# A minibinder on the strands and loops of the But2 domain

The surface this binder covers is a patch of β-strands and neighbouring loops, where hydrophobic side chains and threonines lie beside a few acidic residues. It belongs to the Ubiquitin 3 binding protein But2 C-terminal domain-containing protein from Aspergillus. The 63-residue minibinder meets it mainly through two helices and an N-terminal loop. All structures and binding effects described here are computed predictions, not measurements.

Target sequence: MKLAILVALSTIACATSQSYFVGYDPLKPGPVDPNPFKGLSYGDQFTVARRAQVAPTLYRPKKNPNVLALAPKPPGMALGSVRKATTVDTFEPTRISFACVTDQRGKAVPVNCTVVFEGTQNNHLGIPKIQTAQYTSTPRLQRVDFDGFTNLRALDFTLTEAGKGGMLSQDVTLILDNFGYSVNTN

Starting binder: NSSEVTASELLRIIRFIGRQVKKMPPDSPDRRRASSFLDRLELYYRYLLATGGGDAAAAAADD

This is the structural model for those sequences.
């Protein structure tokens, strides 16, 4: 009697996680290029901008000349989307810094705003994660720590109330920097 | 640190975004994106109502 020994070679699929902290300094001002950048695909609503040009009154770290900017598109609202790159399974934002600026006589100055962050998870339930943050026109970008924004395929940003008296965000630019996140690949 | 959104706050946001979407050209890519965003906010609003996630904030707002 011959015993047939089936040797099943199983490949161990290694999930990998890589953390990023993005200050946008390696990118030229203008459209996000390259895109995807560090595992994330940026919507065409975003531009890379020089901090000294778009936020001259904010405190400037010596080594961080560039920021990400989300300006409103007439007649609509500022709505930006960041998605996982096709080479990435999910991502998890941990933090971002932001400020809002409006034009006054050719100079961008800080203005109060509320940002809505929406995380679209890569699960069959389809329940988004929603978090808000308020900026109070300080001379610094305000840090936001994300909570429960796990397993994302997309992170969306918009302004709801900005400027004096909670007016529309039509002339308000959202400044983003110091984006901390991890990406996961299988 | 940021705060969890309450059901009352989310309803105000939904109404604001709904008004902005109505100003956008029909069939535009921007309107489709904003409408999809609004649909997901409405889904989360129903989730908060179903799970009682906004009860404490709603009670505080009534006081």
């Amino acid at each position: 009697m011959k015993l047939a020994i089936l040797v099943a070679l199983s490949t161990i699929a290694c999930a990998t996680s890589q953390s990023y902290f993005v200050g946008y300094d390696p990118l030229k001002p203008g459209p996000v290029d390259p895109n995807p950048f560090k595992g994330l695909s940026y919507g065409d609503q975003f531009t890379v901008a020089r901090r000294a040009q778009v936020a001259p009154t904010l405190y400037r770290p010596k080594k961080n000349p560039n920021v990400l900017a989300l300006a409103p598109k007439p007649p609509g609202m500022a709505l930006g989307s960041v998605r996982k790159a096709t080479t990435v399974d999910t991502f998890e934002p941990t933090r971002i810094s932001f400020a809002c600026v409006t034009d006054q006589r050719g100079k961008a100055v800080p203005v109060n705003c509320t940002v809505v962050f929406e995380g679209t998870q890569n699960n069959h339930l389809g329940i988004p994660k929603i978090q808000t943050a308020q900026y109070t026109s300080t001379p610094r970008l305000q840090r936001v720590d994300f909570d429960g924004f796990t397993n994302l395929r997309a992170l969306d940003f918009t302004l709801t109330e900005a400027g004096k008296g909670g007016m529309l965000s039509q002339d308000v630019t959202l400044i983003l920097d110091n984006f901390g996140y991890s990406v996961n690949t299988n | 640190n940021s705060s969890e959104v309450t059901a009352s706050e989310l309803l105000r946001i939904i109404r604001f975004i709904g008004r902005q979407v109505k100003k956008m050209p029909p069939d535009s890519p921007d309107r489709r994106r904003a409408s999809s965003f609004l649909d997901r906010l409405e889904l989360y609003y129903r989730y908060l109502l179903a799970t009682g996630g906004g009860d404490a904030a709603a009670a505080a707002a009534d006081d």

Each variant is made from the current lead, the best design so far, and compared with it. Substitutions are always in the binder.

## The helical face

Q: Binder Ala34, in helix 2, only grazes target Met77 and Leu79. What does A34F do?

A: It is predicted to be helpful, and the variant becomes the current lead. Phe34 packs against both residues, probably filling hydrophobic space that alanine leaves open.

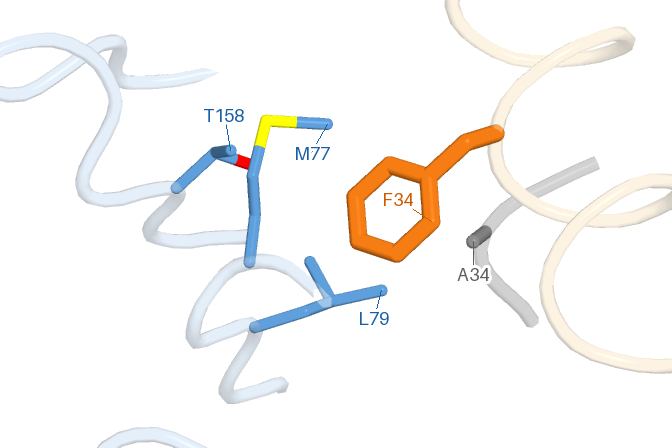
A34F beside target Met77, Leu79 and Thr158, with the old side chain gray, the new one orange and target residues blue. Dashes in these pictures mark polar contacts in a single prediction; the text follows the consensus of the predictions, so the two can differ.

Q: Binder Ile13, in helix 1, rests on target Val116 and Thr132. How does I13V fare?

A: The predicted effect is negative, so Ile13 stays. The variant cannot be placed reliably on the target, leaving its contacts unknown. Valine, one carbon smaller, may fall short of the strands.

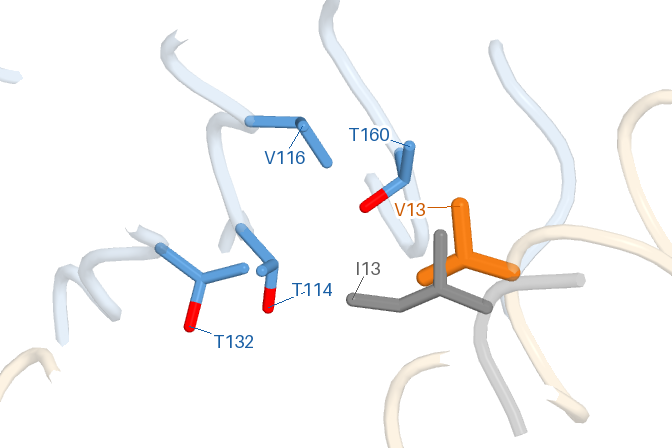
I13V with target Thr114, Val116, Thr132 and Thr160.

Q: Binder Leu41, in helix 2, lies against target Ile130. What follows from L41Y?

A: It is predicted to be very harmful and is dropped. No dependable bound arrangement emerges. One possibility is that a bulky ring with a polar tip fits poorly in leucine's space.

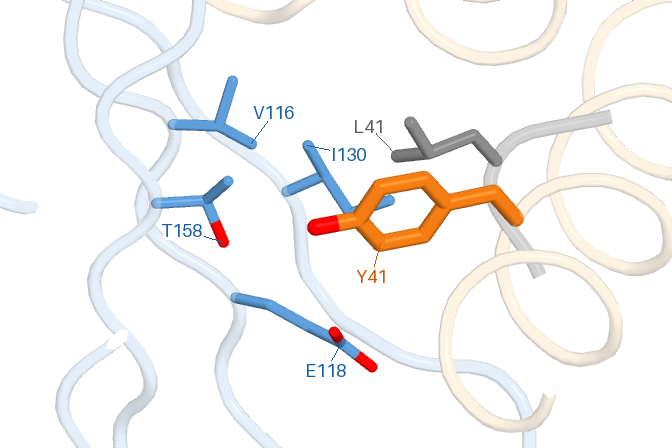
L41Y with target Val116, Glu118, Ile130 and Thr158.

Q: Binder Phe16, in helix 1, contacts target Thr160, Glu161, Gly166 and Leu168. What about F16W?

A: The predicted effect is positive, and Trp16 joins the current lead. It keeps the first three contacts and trades Leu168 for target Met77, while binder Ile13 gains target Thr114. The broader ring seems to bridge the strands and adjacent loop better.

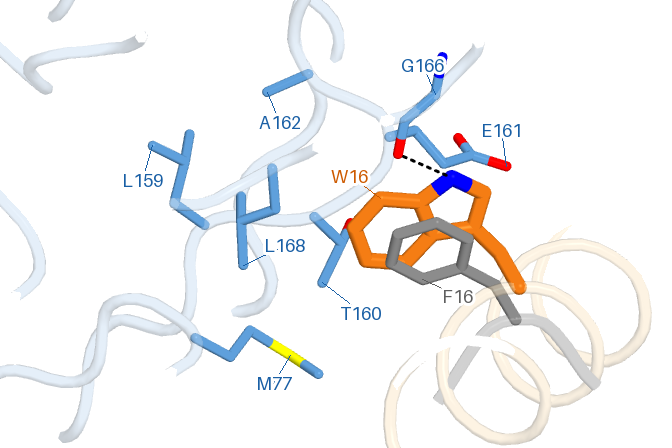
F16W among target Met77, Thr160, Glu161, Gly166 and Leu168.

## The N-terminus and helix 2

Q: Binder Asn1 touches target Gln142 from the tip of the chain. Does N1H matter?

A: It is predicted to be harmless but brings no gain, so it is not kept. His1 finds no lasting partner, which suggests that the terminal contact contributes little.

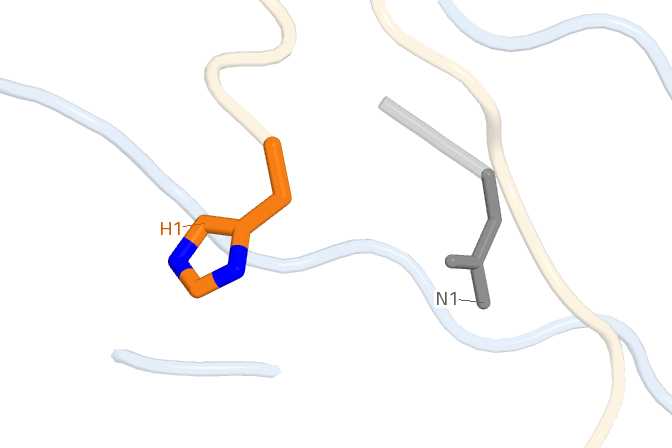
N1H, with the old binder laid onto the new pose and no target residue near enough to draw.

Q: Binder Phe34 sits against target Met77 and Leu79. What happens with F34W?

A: Predicted binding is about the same, and Phe34 stays. Trp34 contacts target Met77 and Thr158, while binder Arg33 and Leu41 lose their packing on target Leu79 and Ile130, respectively. Either aromatic ring appears to fill this site adequately.

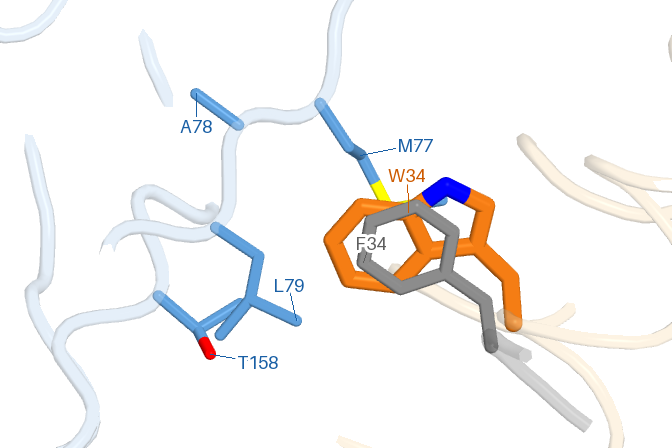
F34W with target Met77, Ala78, Leu79 and Thr158.

Q: In the current lead, binder Leu41 still meets target Ile130. How does L41D fare?

A: The predicted effect is strongly negative, and leucine is retained. There is no trustworthy model of the complex to explain why. Burying a charge is generally costly, and together with the tyrosine result this suggests a need for a medium-sized nonpolar residue.

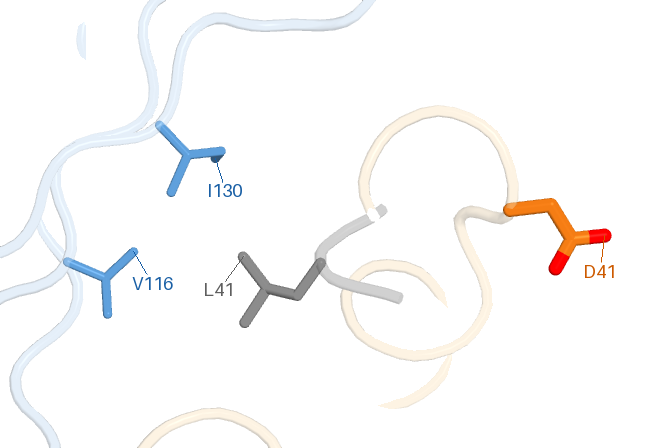
L41D laid onto the earlier design's pose, with target Val116 and Ile130.

## Around the rim

Q: Binder Gln20, in helix 1, leans on target Met77. What does Q20Y bring?

A: It is predicted to be harmful and is set aside. Tyr20 hydrogen-bonds to the backbone of target Pro75 and Gly76 and packs against both, as well as target Met77 and Leu168. Binder Ile13 loses target Thr114, so the ring may shift the helix. A residue can gain contacts while the design loses ground.

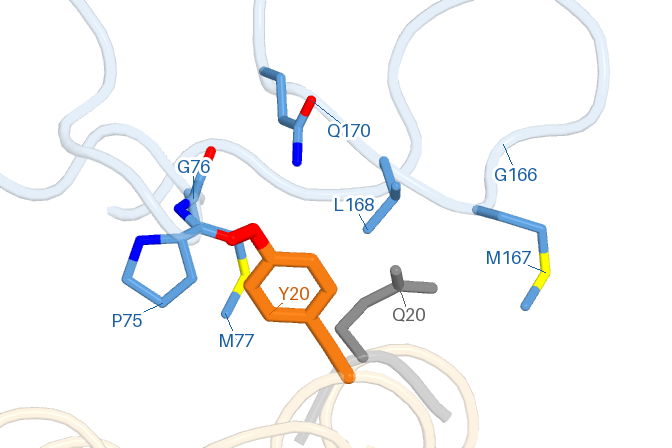
Q20Y near target Pro75, Gly76, Met77 and Leu168.

Q: Binder Ser3, in the N-terminal loop, makes a backbone hydrogen bond to target Gln131, and binder Tyr44, in helix 2, covers target Ile127 and Ile130. What do S3Y and Y44I do together?

A: The pair is predicted to be very harmful, and neither is kept. Tyr3 loses the hydrogen bond and only brushes the two target isoleucines, which Ile44 still contacts. Binder Ile13 loses target Thr114. Removing the broad ring at position 44 may matter, but the two substitutions cannot be separated.

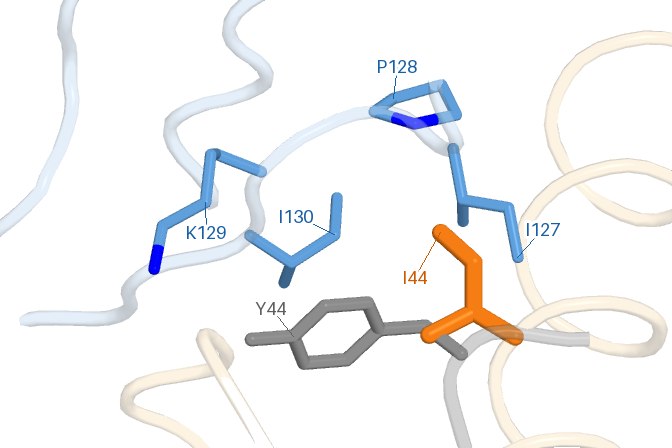
Y44I with target Ile127, Pro128, Lys129 and Ile130.

Q: Binder Glu9, in helix 1, hydrogen-bonds to target Thr132, and binder Arg33, in helix 2, lies on target Leu79. What comes of E9W with R33E?

A: A large negative effect is predicted, so the current lead stands. Trp9 packs against target Gln134 in place of the hydrogen bond, and Glu33 still touches Leu79. Binder Asp30 gains a salt bridge to target Lys73, but binder Arg12 loses one to target Glu161. The rearranged polar contacts may be responsible, though neither substitution can be singled out.

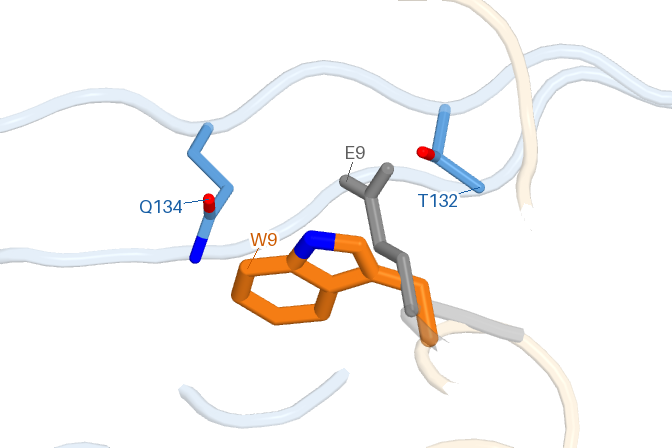
E9W with target Thr132 and Gln134.

## The patch around target Met77

Q: Binder Phe34 rests on target Met77 and Leu79. With binder Trp16 now present, what does the reversal F34A do?

A: The predicted effect is negative, and Phe34 remains. Alanine hardly reaches either residue, and binder Ile13 and Ile17 lose contacts with target threonines. Binder Phe37 regains Leu79, apparently without compensating. This again points to a site that suits a large ring.

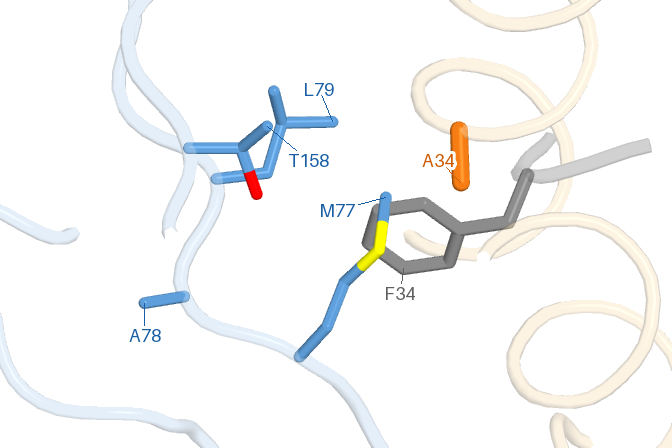
F34A with target Met77, Ala78, Leu79 and Thr158.

Q: Binder Ser3 has its backbone hydrogen bond to target Gln131, and binder Ile17, in helix 1, contacts target Met77 and Thr160. How do S3N and I17V fare together?

A: They are predicted to be very helpful, and both enter the current lead. Asn3 only skims target Gln131 and Asp145, while Val17 keeps both of isoleucine's partners. Binder Phe34 gains target Ala78 and binder Phe37 gains target Thr160, although binder Arg40, Leu41 and Tyr47 lose some packing. The smaller valine might let the rings settle closer, but neither substitution is tested alone.

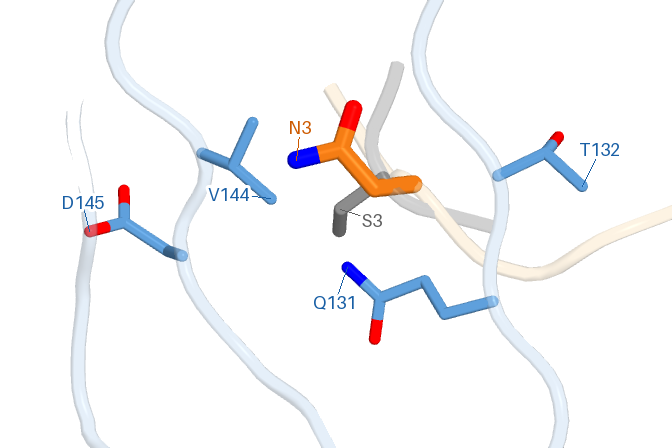
S3N with target Gln131, Thr132, Val144 and Asp145.

## Along the strand bearing target Ile130

Q: Binder Val5, in the N-terminal loop, packs against target Ile130 and Thr132. What is the effect of V5T?

A: It is predicted to be harmful, so valine stays. Thr5 hydrogen-bonds to Thr132, including its backbone, but leaves Ile130. Binder Ile13, Gln20 and Phe34 also lose packing. The new bonds probably fail to repay the lost hydrophobic contact.

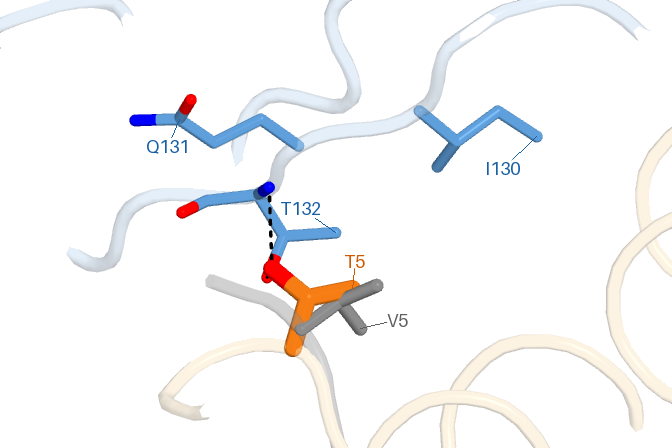
V5T with target Ile130, Gln131 and Thr132.

Q: Binder Asn3 lightly touches target Gln131 and Asp145, and binder Lys23, in helix 1, has no stable target partner. What do N3Q and K23D change?

A: The predicted effect is neutral, and neither is carried forward. Gln3 grazes target Gln131 and Thr132, and Asp23 makes no lasting contact. Both side chains seem peripheral in this design.

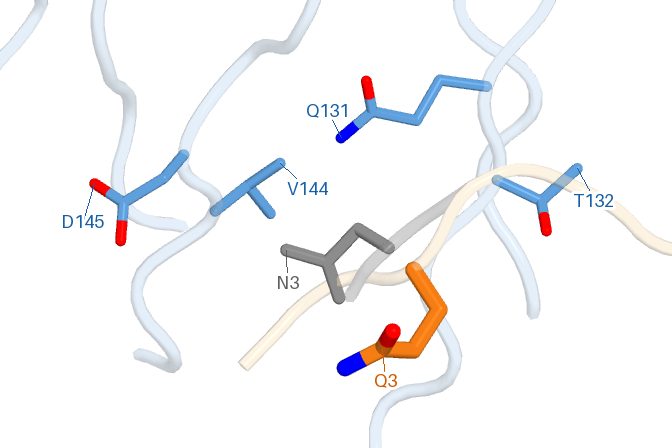
N3Q with target Gln131, Thr132, Val144 and Asp145.

Q: Binder Leu10, in helix 1, has no consistent contact with the target. What about L10I?

A: It is predicted to be harmless, with no advantage, and Leu10 stays. Ile10 just reaches target Ile130. Binder Tyr47 regains target Ile127 while binder Val5 loses target Thr132, changes that may cancel out.

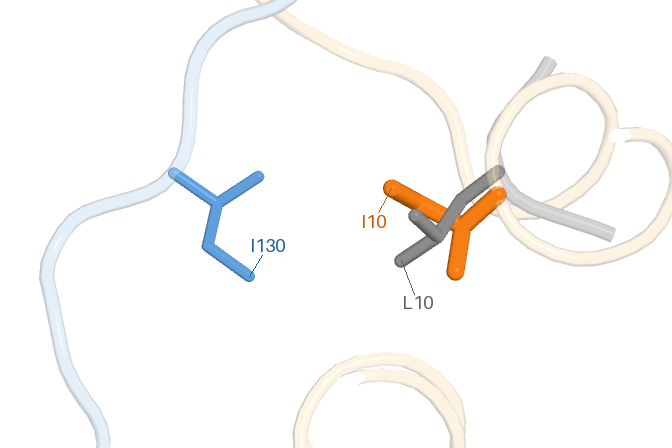
L10I with target Ile130.

Q: Binder Arg40, in helix 2, forms a salt bridge with target Glu118. How does R40M fare?

A: The predicted effect is strongly negative, so arginine is kept. Met40 packs against target Glu118, Pro128 and Ile130, but cannot pair with a charge. Binder Phe37 also loses target Glu118 and Thr160. The salt bridge probably helps hold helix 2 in position.

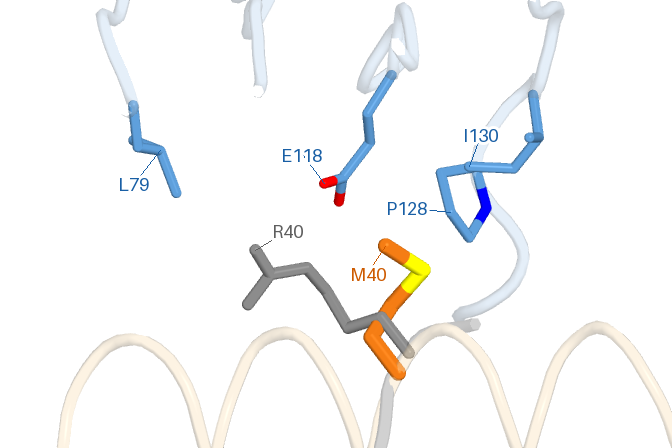
R40M with target Leu79, Glu118, Pro128 and Ile130.

## The whole interface

The best design overall carries S3N, F16W, I17V and A34F. It is predicted to bind far better than the starting binder, and its interface is modelled with confidence.

Final binder: NSNEVTASELLRIIRWVGRQVKKMPPDSPDRRRFSSFLDRLELYYRYLLATGGGDAAAAAADD

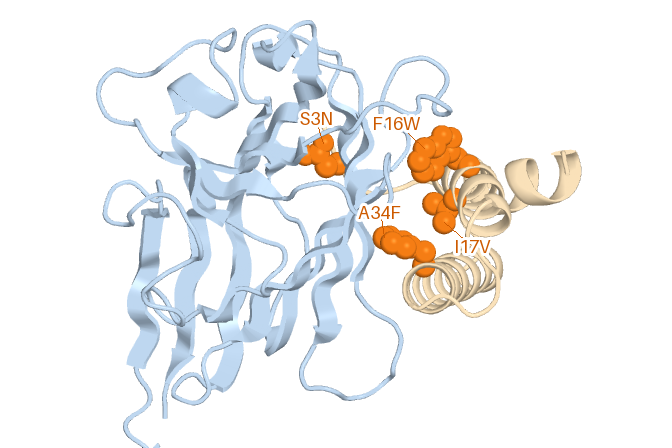
The final complex, with the target pale blue, the binder pale orange and side chains that differ from the start as orange spheres.

The predictions favor a hydrophobic binder face with carefully matched side-chain sizes. Around target Met77, they prefer tryptophan at binder position 16 and an aromatic ring at 34, where phenylalanine suffices. Along the strands, they favor isoleucine at 13, valine at 5 and leucine at 41, although Leu41 no longer packs directly on the target in the final model. Valine at 17 and asparagine at 3 are supported only as a pair. Binder Phe37 and Tyr44 add aromatic packing, but neither is varied alone.

Charge pairing completes the modelled interface. Arginine is favored at binder position 40, opposite target Glu118, and binder Arg12 pairs with target Glu161. Binder positions 1, 10 and 23 appear tolerant of the changes tried.

The predictions argue against shrinking binder positions 13 or 34, making 5 polar, placing tyrosine at 20, placing tyrosine or aspartate at 41, and trading the salt bridge at 40 for hydrophobic packing.